# Varying a minibinder against FliT

The target is the flagellar protein FliT from Candidatus Accumulibacter, or possibly one domain of it.

Target sequence: MTSSLSALEHLLALSEEMLGAAAAGDWETLTEREAARRALAHSLPATLTSDLSRASEERARLVIEACLRCDLSIRPLVEARLNELRVVLRAERPAA

Starting binder, 92 residues: METKEERDKRIVKKIAEVLTKILKIDIKNKVVDEEEAKKLEKDIRVALENNDLLMMQVTFTYFRGLYYLFPINSSGKNTEKISEIDKLLKEV

The site is mostly helical. It combines hydrophobic target residues such as I64, L68 and L82 with charged ones such as R38, D71 and R75, and takes in the stretch from H42 to T49. The binder lays helix 3 across this surface, with further contacts from its other helices and a loop.

Every structure and binding outcome here comes from a computational prediction, and none is measured. Each design is built on the best so far, the incumbent, and compared with it.

## 1. G65N

Computationally, the binder carrying G65N binds less favorably than the starting design. G65, in binder helix 3, just grazes the target's E34, R37 and R38. There may be little room for a side chain here, though the variant cannot be placed reliably enough to tell.

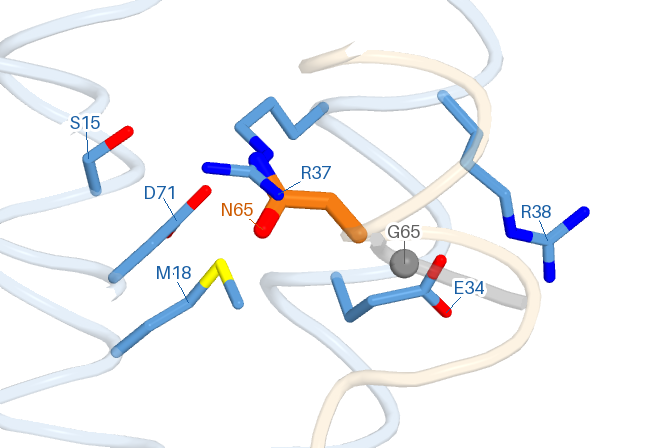
G65N overlaid on the earlier pose, with the old residue gray, the new one orange and target residues, including E34, R37 and R38, blue. Each close-up shows one of several predicted models, with close polar atoms joined by dashes; the text follows the consensus of the predictions, so the two can differ.

## 2. S75G

S75G is predicted to stabilize the complex and is carried forward. Neither residue at this loop position holds a contact with the target, but binder L54 now meets target E57, and binder M55 gains a backbone hydrogen bond with target T49. Glycine's flexibility may let the binder settle differently.

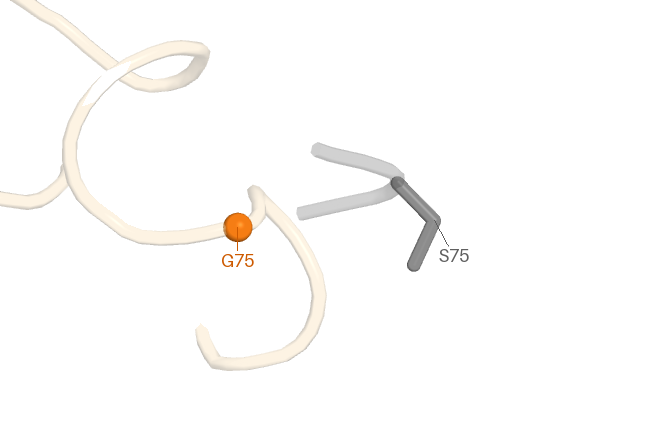
S75G, with the old binder overlaid on the new pose and no target residue close enough to draw.

## 3. L69Y

L69Y against the incumbent gives a large predicted advantage to the incumbent. L69, in helix 3, rests against the target's M18 and I74, and the variant has no dependable pose. That hydrophobic patch probably accommodates leucine better than a bulky ring with a hydroxyl.

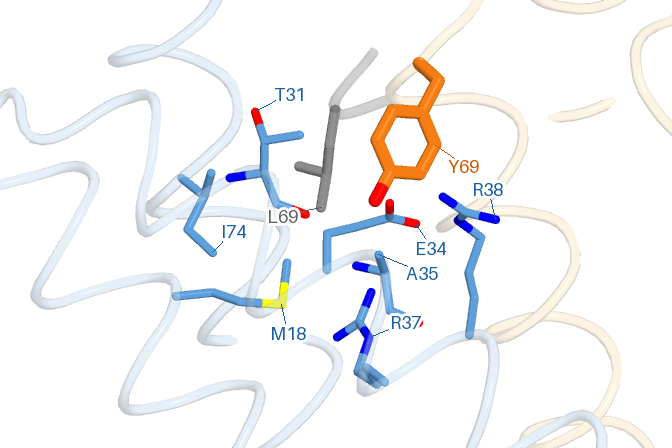
L69Y overlaid on the earlier pose, near target M18, E34 and I74.

## 4. Y68W

By the model's reckoning, the Y68W variant is a weaker binder than the incumbent. Either ring lies against target R75 from helix 3, but the two contacts that arrived with S75G disappear. The larger indole may disturb how the rest of the helix sits.

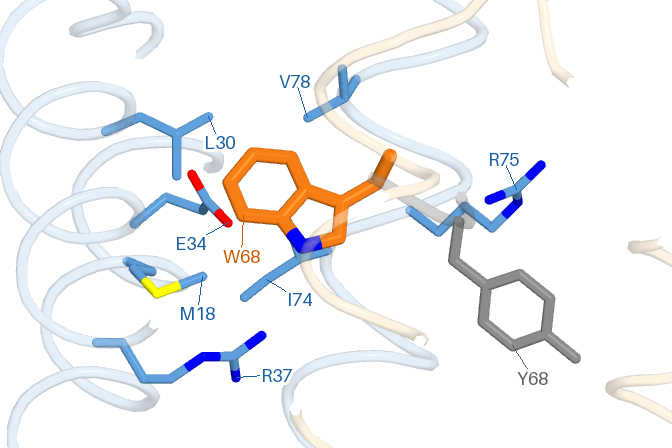
Y68W beside target M18, I74, R75 and V78.

## 5. Y62F + L69Q

Introduced together, Y62F + L69Q are a major setback for predicted binding. In the incumbent's helix 3, Y62 contacts target R38 and L69 contacts target M18 and I74; the variant's placement is uncertain. Polar glutamine on a hydrophobic patch is a plausible cause, but the lost tyrosine hydroxyl could also matter.

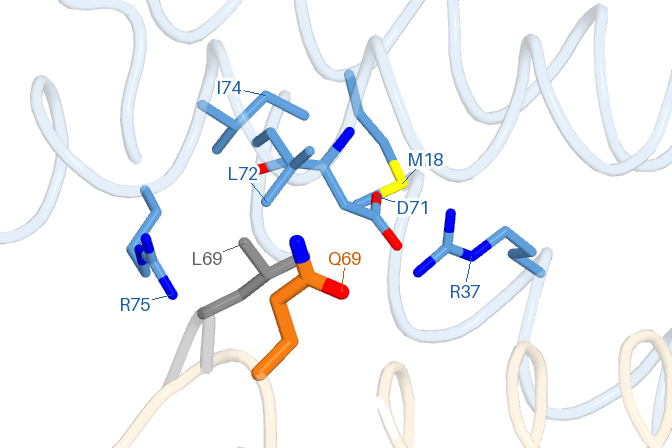
L69Q overlaid on the earlier pose, near target M18, D71 and I74.

## 6. D52T

The binder carrying D52T is computed to bind far less favorably than the incumbent. D52, in the loop before helix 3, hydrogen-bonds to target T49. Branched, neutral threonine may fail to reproduce the carboxylate's geometry, although no trustworthy pose emerges to confirm this.

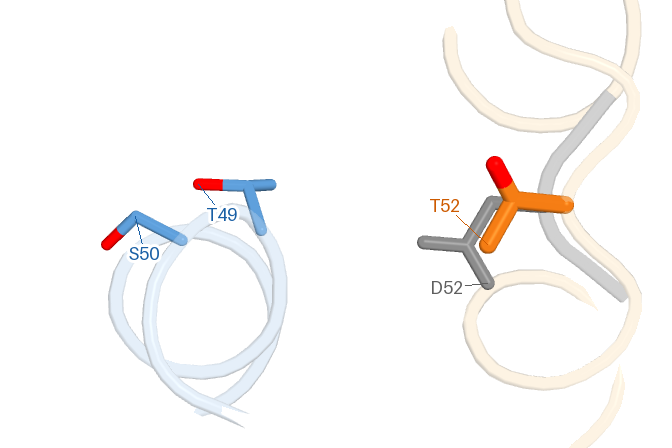
D52T beside target T49 and S50.

## 7. K39E

K39E strongly destabilizes the modelled complex. From helix 2, K39 lies along target H42 and hydrogen-bonds to the backbone of target L44. The variant's contacts are unresolved, but glutamate is shorter, oppositely charged and unable to donate that bond, which may explain the loss.

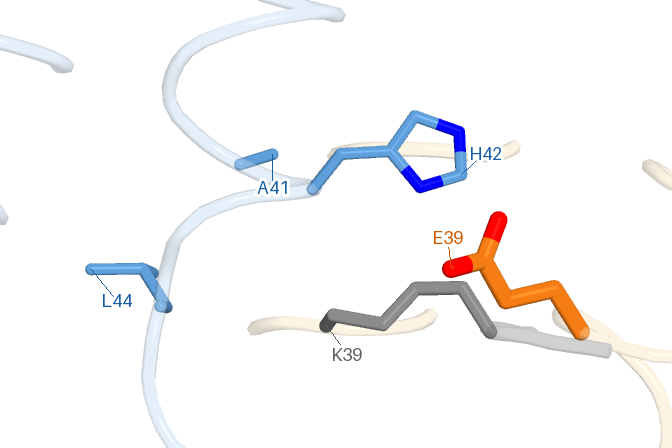
K39E beside target A41, H42 and L44.

## 8. R64W

Between R64W and the incumbent, the predicted advantage goes to the incumbent. R64, in helix 3, touches target L68 and forms a salt bridge with target D71. Tryptophan cannot pair with that charge, a likely cost, and the model finds no convincing arrangement for the variant.

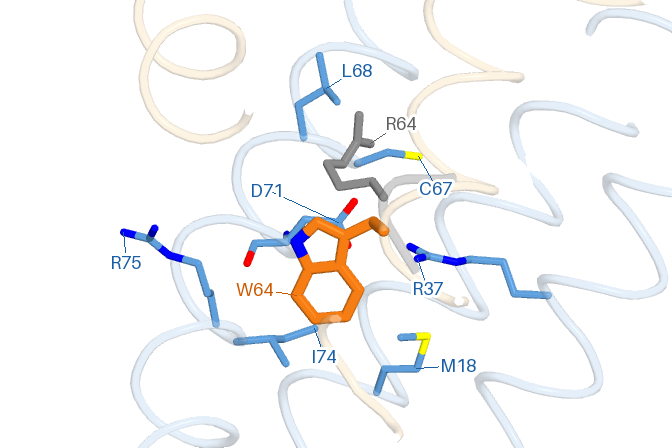
R64W among target L68, D71 and R75.

## 9. D43R

The model rates the D43R variant about as good a binder as the incumbent, which stays. D43, in helix 2, touches target A46, whereas arginine leans on target H42 and hydrogen-bonds to the target backbone at H42 and L44. Binder K39 loses its own bond to that backbone, and binder L54 loses target E57 and R61, so gains and losses seem to cancel.

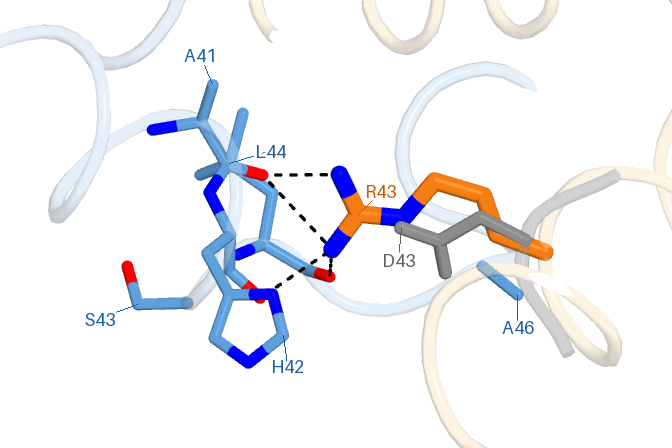
D43R beside target H42, L44 and A46.

## 10. K39I + R64K

In this binder, K39I + R64K is a severe setback for predicted binding, leaving no reliable pose. Isoleucine cannot make lysine's hydrogen bond to target L44, and lysine at binder position 64 keeps the charge but may reach target D71 less well. Their shares of the damage cannot be separated.

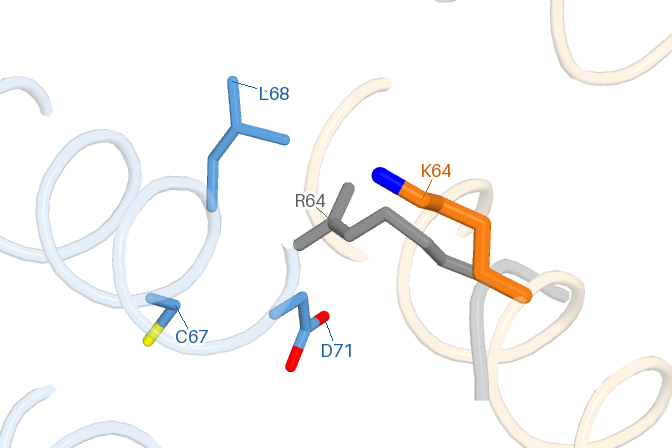
R64K overlaid on the earlier pose, near target C67, L68 and D71.

## 11. K42H

Computationally, the K42H binder compares very unfavorably with the incumbent. K42, in helix 2, only brushes target A46, yet with histidine the complex is no longer well defined. The contacts do not explain so large an effect.

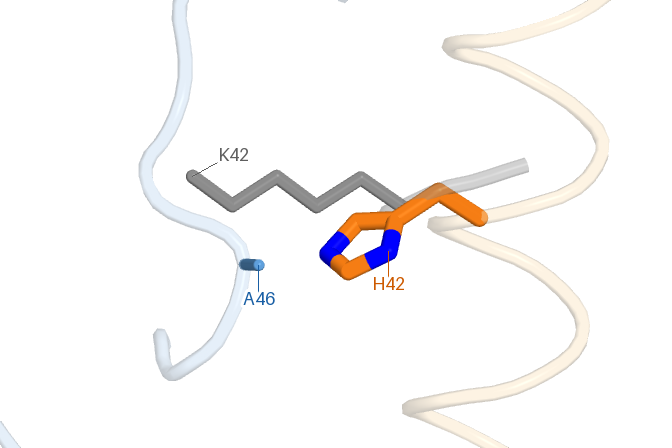
K42H beside target A46.

## 12. F60L + Y62T

F60L + Y62T stabilizes the predicted complex, and both helix 3 mutations join S75G in the incumbent. Position 60 has no persistent target contact before or after, while threonine keeps tyrosine's contact with target R38.

Elsewhere, binder E36 and D43 gain hydrogen bonds to target H42 and binder L40 closes against it, while binder K39 and M55 lose their hydrogen bonds to the target. Smaller side chains may let helix 2 resettle, but neither mutation can be credited alone.

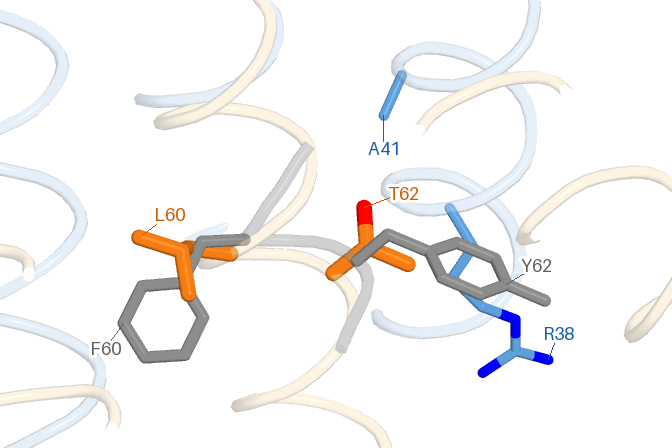
F60L + Y62T with target R38 and A41.

## 13. D52H + L54V

D52H + L54V against the incumbent comes out heavily in the incumbent's favor in the prediction. Binder D52 hydrogen-bonds to target T49, and L54, early in helix 3, sits against target A60 and R61. The variant's pose is doubtful. Losing aspartate may hurt, as D52T suggests, and valine may also fall short of leucine's partners.

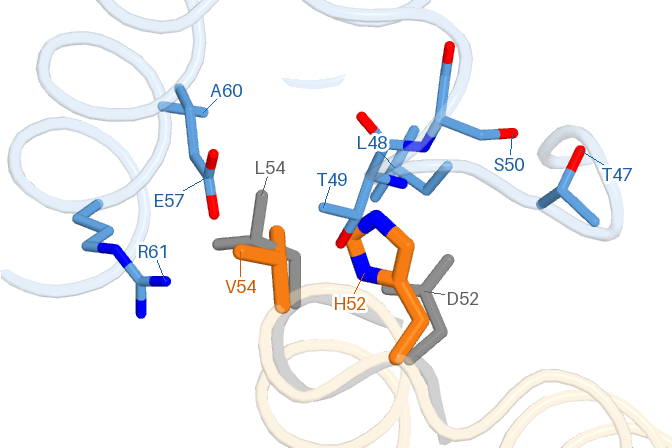
D52H + L54V overlaid on the earlier pose, near target T49, A60 and R61.

## 14. V58T

By the model's reckoning, V58T makes a much weaker binder than the incumbent. V58, in helix 3, nestles among the target's L11, A41, L44 and I64. The variant cannot be positioned with confidence, but threonine has nearly valine's shape, so the likely problem is burying a hydroxyl in a nonpolar pocket.

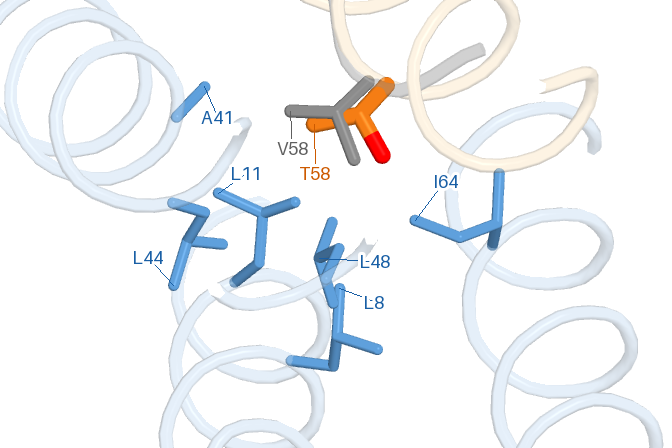
V58T among target L11, A41, L44 and I64.

## 15. P71I

Introduced into this binder, P71I is a large improvement for predicted binding and is kept. Late in helix 3, proline touches target L82, whereas isoleucine reaches target V78 as well. The pose shifts: binder Y68 gains target M18 and a hydrogen bond to target D71, and binder E36 meets target R38. Both the added hydrophobic surface and the removal of a helix-straining proline may contribute.

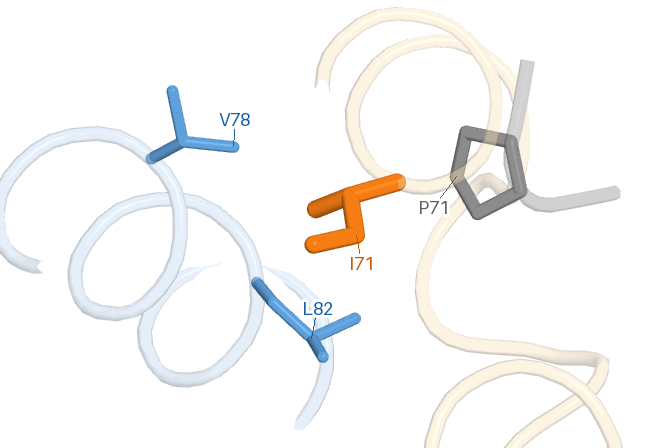
P71I beside target V78 and L82, with the old binder overlaid on the new pose.

## 16. I71M

I71M leaves the predicted stability of the complex about unchanged, so isoleucine stays. Methionine keeps target V78 and L82 and adds target E79. Binder T61 and I72 gain contacts, while binder L54, D86 and K90 lose some. Either hydrophobic side chain seems to serve this patch.

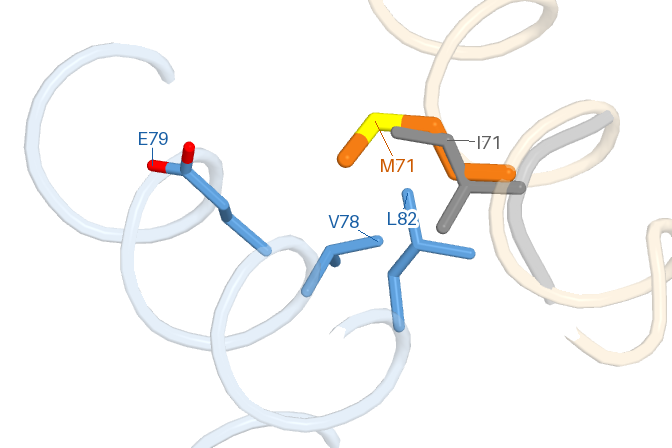
I71M beside target V78, E79 and L82.

## What FliT wants from a binder

The best design carries F60L + Y62T + P71I + S75G. It is predicted to bind far better than the start, with a confidently modelled interface.

Final sequence: METKEERDKRIVKKIAEVLTKILKIDIKNKVVDEEEAKKLEKDIRVALENNDLLMMQVTLTTFRGLYYLFIINSGGKNTEKISEIDKLLKEV

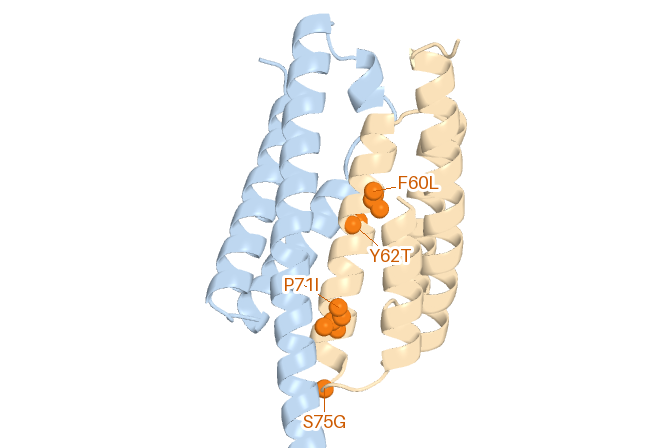
The final complex, with the target pale blue, the binder pale orange and side chains that differ from the start as orange spheres.

The predictions favor aliphatic anchors along binder helix 3: valine at 58 in the pocket around target L11 and I64, leucine at 69, now against target T31 and E34, and isoleucine or methionine at 71 against target V78 and L82. Between these, they prefer arginine at 64 near target D71, glycine at 65 and tyrosine at 68. The binder's L60 and T62 are favored as a pair, as is glycine at loop position 75.

On the polar side, they favor binder D52 bonding to target T49, and binder E36, K39, L40 and D43 gathered around target H42, with binder K42 retained. They disfavor a hydroxyl at binder position 58, proline at 71, larger side chains at 65, 68 or 69, and the loss of positive charge at 39 or 64.